Engineer: The target is the ATP synthase epsilon chain, or possibly one domain of it. What kind of site does our 117-residue nanobody face?

Target sequence: MKKSFKLEIVTPIKTFSFDNVTYAKCPGVNGYFGIMKNHTNSIINLTDGIISVKTDKDEIKFSCSYGIADINSDSSDDIEDKVLLLVENAQELEK

Starting nanobody: QLQLVESGGGLVQAGGSLRLSCTASGSTKIMGWFRQGPGKEREFVAVIRISGGITYYVDSVKGRFTISRDNAKNTLYLQMNSLKSEDTAVYYCAAIPSGSSTSEFYWGKGTRVTVSS

Predicted starting complex, target first:
């Protein structure tokens, strides 16, 4: 069983997709929080801050605006767990 | 392919109210309203997660706008009260379909809202 999950950052203009995410750190309204494989189904309010996306090879960071995190463990037998980060704006940061 | 049909836009005086409607042709997991004002980028106004009914609003509309959904009619609503001139925009219904492998907003054609002073 994979220790990874799919994560997408969705803005009105563009979607950033990552297939092999092992950990994501997100700016919640009550403080930063982490997302790992098999996280409980949740919707969490995001605030302005930095999204960190850790894959098996790399860590990519985005500045982001206020939005929501939709953490949805499989509601369909054929689909892996998926995390959607819906934000008004996101910009990839240089390492 | 998901289709979205908006209605309810128009001309209204500041302080007035409008209700926008959007009917989706298929199953959705997230629906929302976006807007694009003159010379501006398209921005979030309000979104709703269909499962559980959790809502999010941009700060500039909190307390004035209400997003809601009639599940039986597969119809999304935006009740806009206390309208201001800065609310003038083309309002787009947007949705993310259920069950797709890559999430992306599908967009309606938009409905124009003009708030006159």
């Amino acid at each position: 069983m994979k220790k990874s999950f799919k994560l997408e950052i969705v803005t009105p203009i563009k979607t950033f997709s990552f297939d092999n995410v092992t950990y994501a750190k997100c700016p919640g309204v009550n403080g930063y929080f982490g997302i790992m494989k098999n996280h409980t189904n949740s919707i969490i309010n995001l605030t302005d801050g930095i999204i960190s996306v850790k894959t098996d090879k790399d860590e990519i960071k985005f500045s982001c605006s206020y939005g929501i995190a939709d953490i949805n463990s499989d509601s369909s037998d054929d689909i892996e767990d998926k995390v959607l980060l819906l934000v008004e704006n996101a910009q990839e940061l240089e390492k | 392919q998901l289709q979205l049909v908006e209605s309810g836009g128009g001309l209204v005086q500041a302080g007035g109210s409008l209700r926008l409607s959007c009917t989706a042709s298929g199953s959705t997991k997230i629906m929302g309203w976006f807007r694009q004002g003159p010379g501006k980028e398209r921005e979030f106004v309000a979104v709703i997660r269909i499962s559980g009914g959790i809502t999010y609003y941009v700060d500039s509309v909190k307390g004035r706008f209400t997003i809601s959904r009639d599940n039986a009619k597969n119809t999304l609503y935006l009740q806009m009260n206390s309208l201001k001139s800065e609310d003038t925009a083309v309002y787009y219904c947007a949705a993310i379909p259920s069950g797709s492998s890559t999430s992306e907003f599908y967009w309606g054609k938009g409905t124009r809202v003009t708030v006159s002073s």

Analyst: The site is mostly beta strands, where the target's hydrophobic Val10, Ile43, Ile68, Leu84 and Leu86 lie alongside its charged Glu8, Asp70 and Lys82. Numbering runs sequentially along each chain and follows no antibody scheme. Every structure and outcome here is computed, not measured.

Engineer: What happens with isoleucine 96 to glutamate, serine 101 to aspartate and serine 103 to histidine, all in the binder's CDR3 loop?

Analyst: Predicted affinity is lower. Originally, Ile96 rests against target Leu86, Ser101 bonds through its backbone to target Lys6, and Ser103 hydrogen-bonds to target Glu8 and Lys82. The mutant has no reliable pose, so its contacts are unknown, and no single substitution can be blamed.

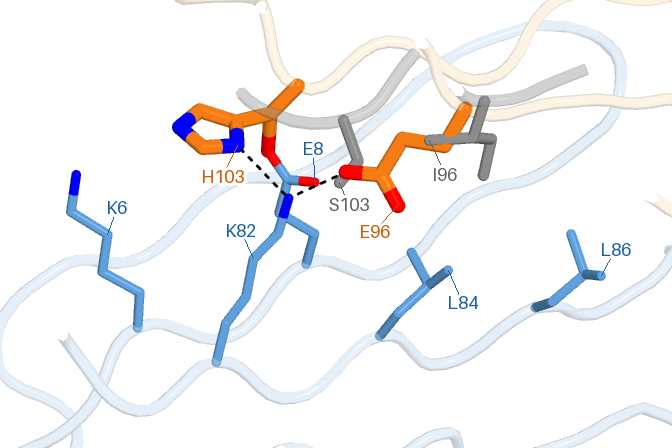
Serine 103 to histidine and isoleucine 96 to glutamate, with old side chains gray, new ones orange, and target residues including Glu8, Lys82 and Leu86 blue. Each close-up shows one of several predicted models, with close polar atoms joined by dashes; the text follows the consensus of the predictions, so the two can differ.

Engineer: What about glutamate 104 to glutamine?

Analyst: That is predicted to boost binding, and it becomes the running best. Glu104 only grazes target Thr15, and Gln104 grazes Thr15 and Val10. Nearby, binder Thr102 gains packing against Thr15, and binder Trp107 gains a hydrogen bond to the backbone of target Pro12. Removing the charge may let the loop settle closer.

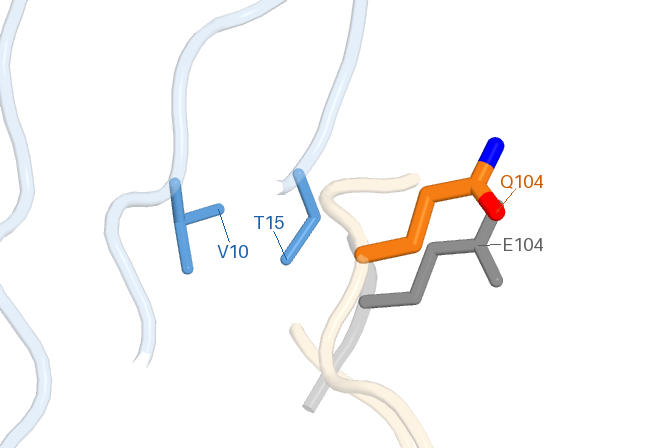
Glutamate 104 to glutamine, with target Val10 and Thr15.

Engineer: And serine 103 to glutamine?

Analyst: Predicted affinity is far lower. In the running best, Ser103 makes backbone hydrogen bonds to target Glu8 and Thr15, and its hydroxyl also bonds to Glu8. The mutant cannot be placed with confidence. Glutamine can form hydrogen bonds too, but may be too long for this spot.

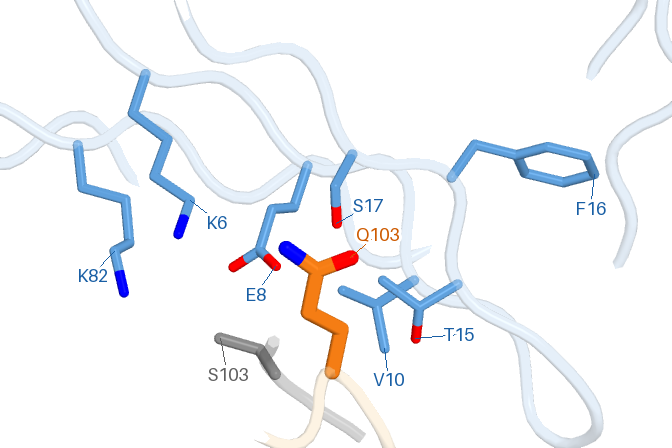
Serine 103 to glutamine, laid onto the earlier design's pose, with target Glu8, Thr15 and Lys82.

Engineer: Suppose we combine isoleucine 30 to aspartate, serine 101 to glutamine and serine 103 to lysine.

Analyst: The combination is computed to be strongly unfavorable. It alters residues that contact target Leu86, Lys6 and Glu8, respectively, and no dependable pose emerges. A charge beside leucine or a long chain at binder position 103 could each be costly, but their effects cannot be separated.

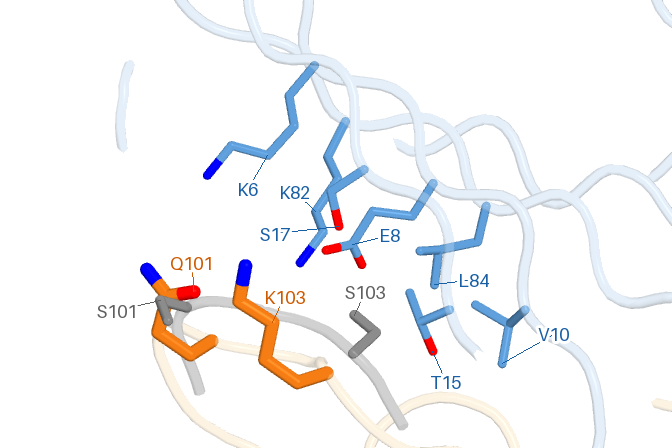
Serine 103 to lysine and serine 101 to glutamine, with target Lys6, Glu8 and Lys82.

Engineer: How do valine 47 to leucine, isoleucine 96 to leucine and glutamine 104 to leucine fare together?

Analyst: They are predicted to diminish binding. Binder Val47 sits against target Ile68, while Ile96 and Gln104 make only glancing contacts. The mutant's placement is uncertain, which leaves the cause open, although hydrophobic character alone is apparently not enough.

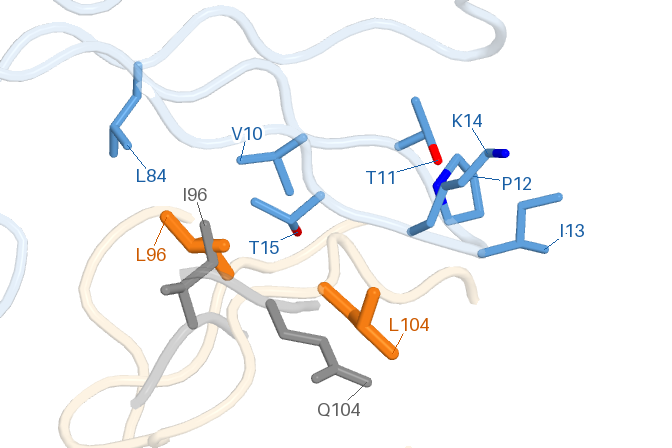
Glutamine 104 to leucine and isoleucine 96 to leucine, with target Val10, Thr15 and Leu84.

Engineer: What does phenylalanine 105 to proline do?

Analyst: It lowers predicted affinity. Phe105 covers target Val10 and Leu86, and the proline mutant has no trustworthy pose. Proline removes the aromatic ring and restricts the backbone, and either could unsettle CDR3.

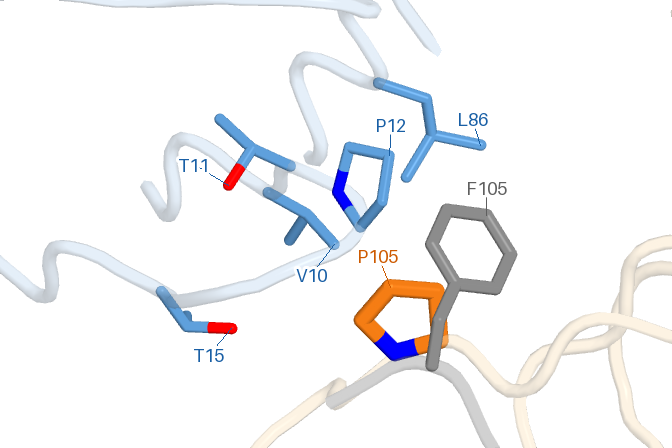
Phenylalanine 105 to proline, with target Val10, Pro12 and Leu86.

Engineer: And phenylalanine 105 to tryptophan?

Analyst: This substitution is computed to be favorable and is carried forward. Trp105 keeps the packing against target Leu86, though not against Val10. The contacts alone do not explain the gain, but the broader ring may cover the leucine more effectively.

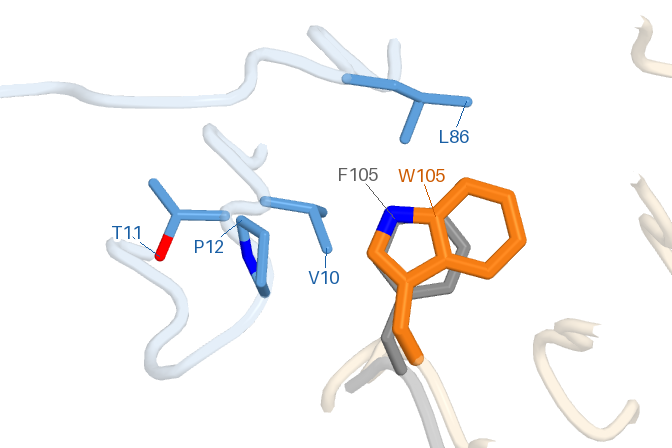
Phenylalanine 105 to tryptophan, with target Val10, Pro12 and Leu86.

Engineer: Over in CDR1, what about lysine 29 to arginine?

Analyst: Predicted affinity is higher, and Arg29 joins the running best. Lys29 sits near target Lys82, a like charge. Arg29 forms salt bridges with target Asp70 and Glu80, hydrogen-bonds to the backbones of Asp70, Glu80 and Lys82, and lies against Leu84. The charge is unchanged, so the advantage probably comes from the flat guanidinium group, which can donate hydrogen bonds in several directions.

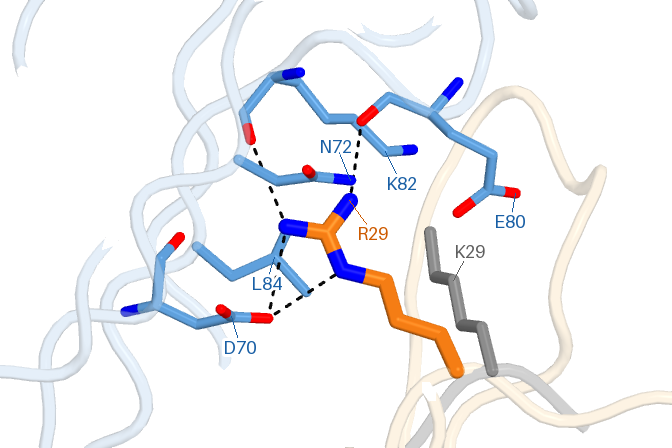
Lysine 29 to arginine, with target Asp70, Glu80, Lys82 and Leu84.

Engineer: How does glycine 99 to methionine compare?

Analyst: Predicted affinity is essentially unchanged, so Gly99 stays. Its backbone bonds to target Glu80, whereas Met99 finds no lasting partner. The mutant also loses binder Arg29's salt bridge to Glu80 and binder Ser103's packing against target Leu84. Why those losses cost so little is unclear.

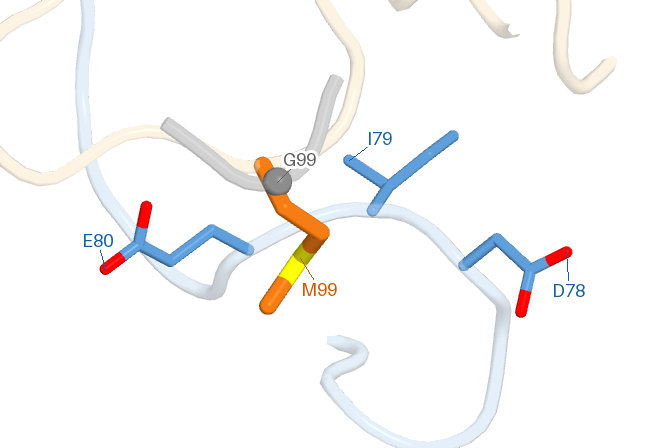
Glycine 99 to methionine, with target Asp78, Ile79 and Glu80.

Engineer: What comes of isoleucine 54 to valine, tyrosine 56 to phenylalanine and threonine 102 to arginine?

Analyst: Together they are predicted to boost binding, and all three are kept. Around CDR2, Val54 still meets target Ile43, and Phe56 still meets target Asn45 and Ile68. Arg102 retains the packing against target Thr15 and adds a hydrogen bond to its backbone, while binder Val58 gains contact with target Tyr66. Either new contact could help, but no one substitution can take the credit.

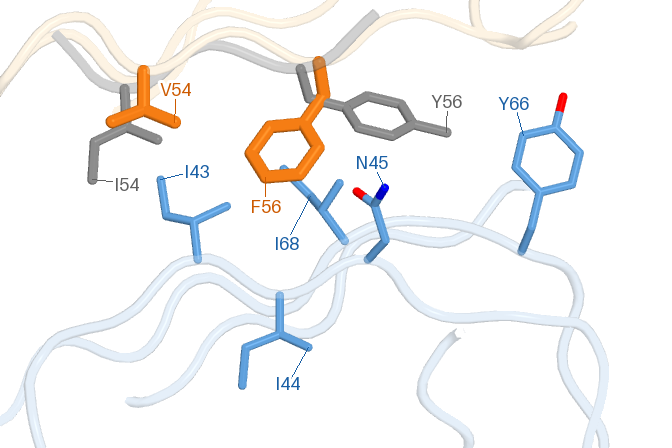
Tyrosine 56 to phenylalanine and isoleucine 54 to valine, with target Ile43, Asn45 and Ile68.

Engineer: On that background, what about arginine 29 to lysine?

Analyst: The reversal is computed to be unfavorable. Arginine's network disappears, leaving lysine near target Lys82 again. Binder Gly99 and Ser100 lose their backbone bonds to target Glu80 and Lys82, and binder Ile96 comes off target Leu86. This suggests that Arg29 also helps seat CDR3.

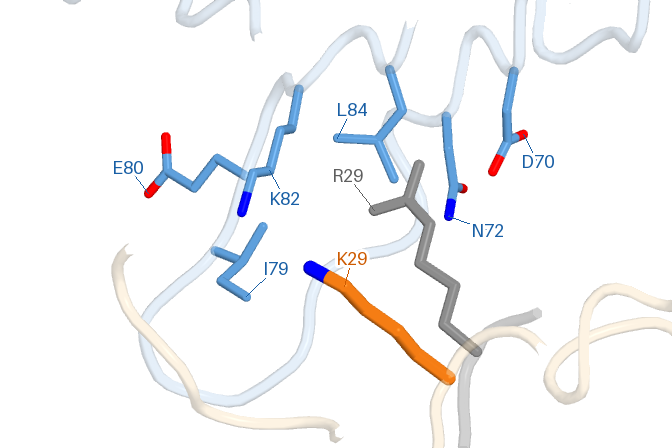
Arginine 29 to lysine, with target Asp70, Glu80 and Lys82.

Engineer: And serine 103 to asparagine?

Analyst: Predicted affinity is much lower. Asn103 keeps serine's contacts with target Glu8, Thr15 and Leu84 but loses the hydrogen bond to Lys82. Binder Arg29 also loses its bonds to target Glu80 and the Lys82 backbone. Even a little extra bulk may disturb this neighboring network.

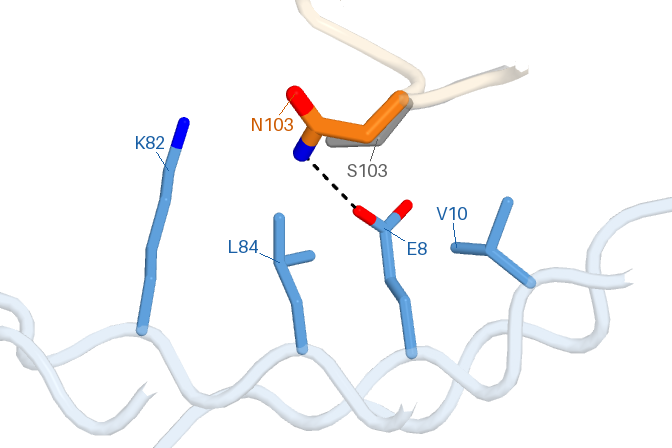
Serine 103 to asparagine, with target Glu8, Lys82 and Leu84.

Engineer: What if serine 103 to asparagine comes with valine 47 to isoleucine and glycine 99 to aspartate?

Analyst: That mutant is predicted to diminish binding sharply. Ile47 meets target Ile68 as valine does, but Asp99 loses glycine's bond to target Glu80. Asn103 keeps a side-chain bond to target Glu8 without the backbone bonds, and binder Arg29 again loses its hold on Glu80. Since asparagine alone causes a large drop, it could account for much of this one.

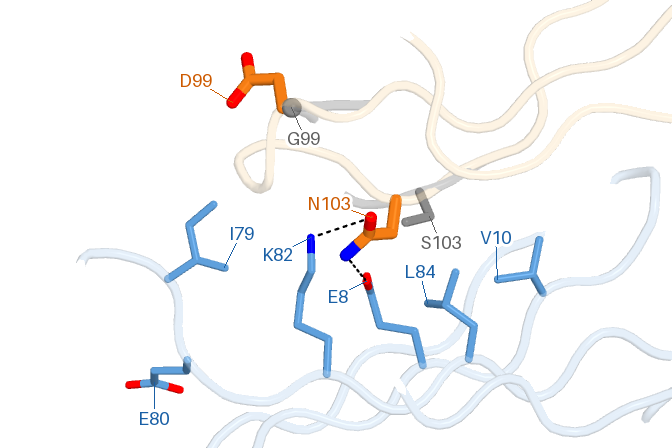
Serine 103 to asparagine and glycine 99 to aspartate, with target Glu8, Glu80 and Lys82.

Engineer: How does arginine 29 to serine fare?

Analyst: Its predicted affinity is lower. Serine makes no stable contact, presumably being too short to reach target Asp70 and Glu80. Binder Ile30 and Ile96 both lose their packing against target Leu86, and binder Gly99 loses its bond to Glu80.

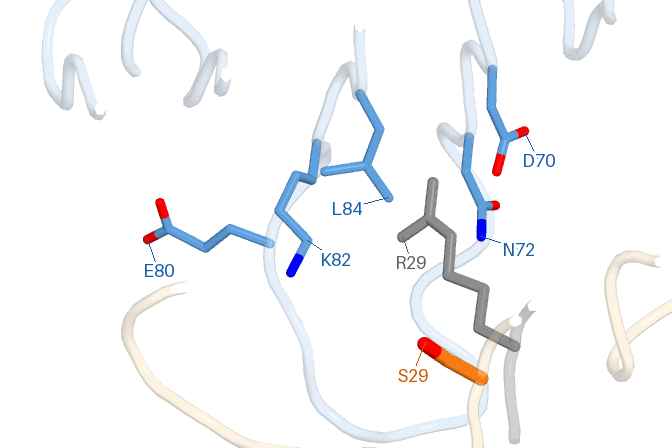
Arginine 29 to serine, with target Asp70, Glu80 and Lys82.

Engineer: What about tryptophan 105 to glutamine?

Analyst: It is computed to be highly unfavorable. Gln105 gives up target Leu86 and only brushes Val10, Thr11 and Pro12. The binder's framework residue Phe44 also loses contact with target Leu86 and Val87. Taken with the proline result, this suggests that the hydrophobic patch needs a broad aromatic partner.

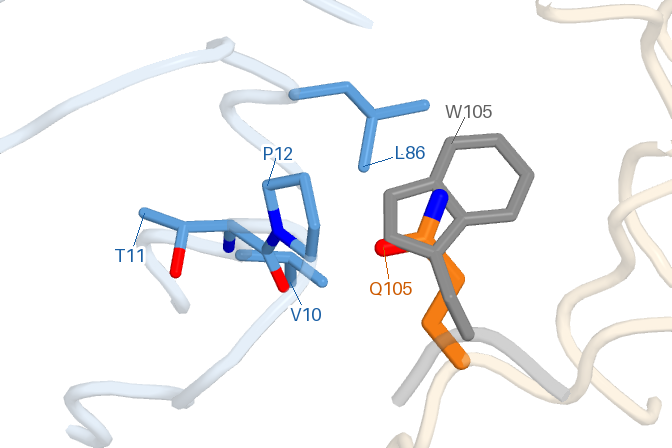
Tryptophan 105 to glutamine, with target Val10, Thr11, Pro12 and Leu86.

Engineer: And arginine 29 to asparagine?

Analyst: Predicted affinity is far lower. The short, neutral amide replaces none of arginine's contacts, and binder Ile30 and Ile96 come away from target Leu86. These losses resemble those with serine and do not explain why asparagine costs more.

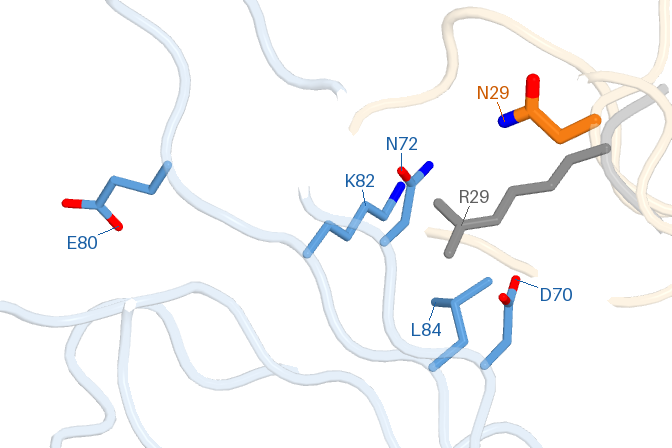
Arginine 29 to asparagine, with target Asp70, Glu80 and Lys82.

Engineer: What does arginine 29 to glycine do?

Analyst: It is predicted to diminish binding. Without a side chain, the position cannot bridge target Asp70 and Glu80. Binder Ile96 loses target Leu86 and binder Gly99 loses Glu80, again consistent with arginine supporting CDR3.

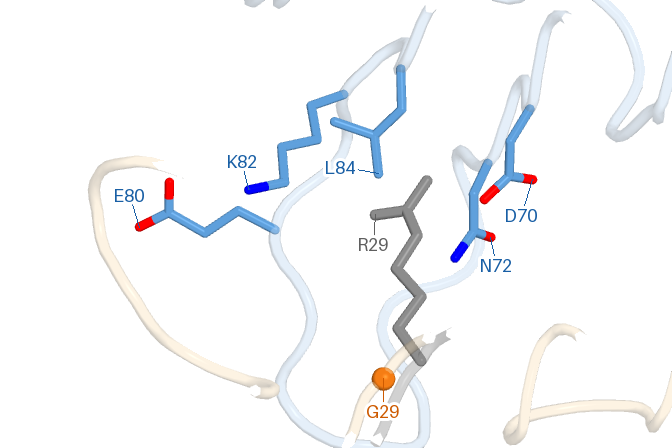
Arginine 29 to glycine, with target Asp70, Glu80 and Leu84.

Engineer: How about phenylalanine 56 to isoleucine, arginine 102 to threonine and glutamine 104 to leucine?

Analyst: The set is computed to be unfavorable. Ile56 keeps target Ile68 but loses Asn45. Thr102 rests against target Thr15 without arginine's hydrogen bond, and Leu104 remains peripheral. Binder Phe44 also loses target Leu86 and Val87, so the cost may be spread over several places.

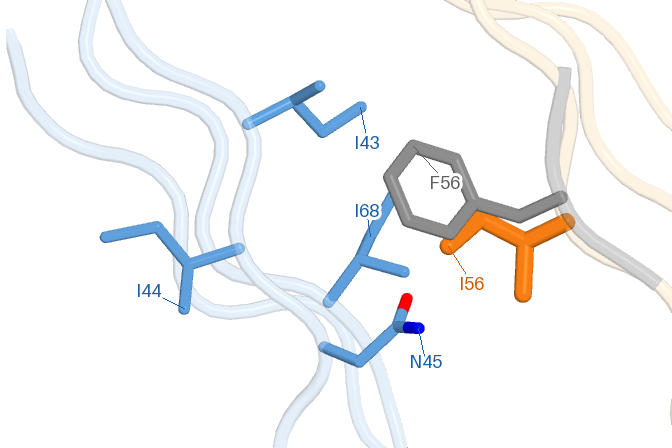
Phenylalanine 56 to isoleucine, with target Ile43, Asn45 and Ile68.

Engineer: And arginine 49 to histidine, phenylalanine 56 to threonine and glutamine 104 to tyrosine?

Analyst: Predicted affinity is much lower. His49 keeps target Ile43 but trades the salt bridge with Asp70 for a hydrogen bond, and binder Phe44 loses target Leu86 and Val87. There are gains too: Thr56 bonds to target Asn45, Tyr104 lies against target Thr15, and binder Arg102 bonds to target Ser17. The lost charge pair and packing plausibly outweigh them, though no substitution is isolated.

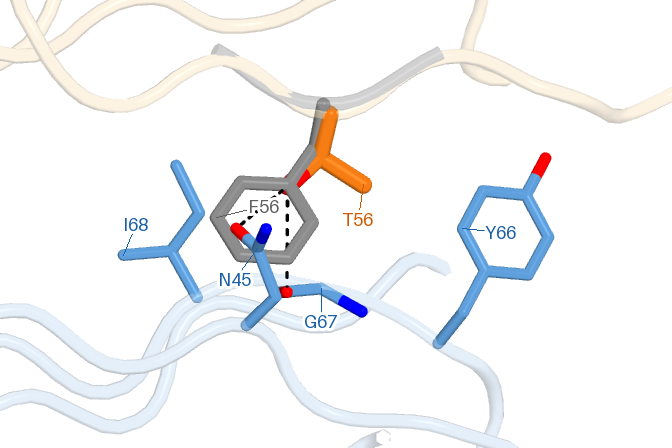
Phenylalanine 56 to threonine, with the old binder laid onto the new pose, near target Asn45, Tyr66 and Ile68.

Engineer: Which design is best overall?

Analyst: The one carrying lysine 29 to arginine, isoleucine 54 to valine, tyrosine 56 to phenylalanine, threonine 102 to arginine, glutamate 104 to glutamine and phenylalanine 105 to tryptophan. Its predicted affinity is far higher than the starting design's, and its interface is modelled with moderate confidence.

Final nanobody: QLQLVESGGGLVQAGGSLRLSCTASGSTRIMGWFRQGPGKEREFVAVIRISGGVTFYVDSVKGRFTISRDNAKNTLYLQMNSLKSEDTAVYYCAAIPSGSSRSQWYWGKGTRVTVSS

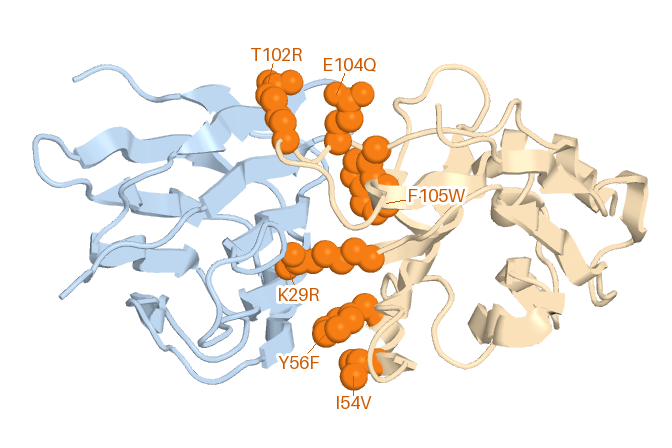
The final complex, with the target pale blue, the binder pale orange, and side chains that differ from the start as orange spheres.

Engineer: So what does this target want from a binder?

Analyst: The predictions favor three anchors on the binder. Arginine at 29 joins target Asp70 and Glu80 to the nearby backbone. A small serine at 103 hydrogen-bonds to target Glu8, Thr15 and Lys82. An aromatic at 105, preferably tryptophan, covers target Leu86. At the edge, they prefer glutamine to glutamate at binder position 104.

The favored design also keeps hydrophobic side chains at 30, 44, 47, 54, 56 and 96 over target Ile43, Ile68 and Leu86, with binder Arg49 paired to Asp70 and binder Arg102 bonded to Thr15. Those preferences are less certain, since none of these positions is changed alone. The predictions argue against replacing Arg29, even with lysine, against enlarging Ser103, and against giving up the ring at 105.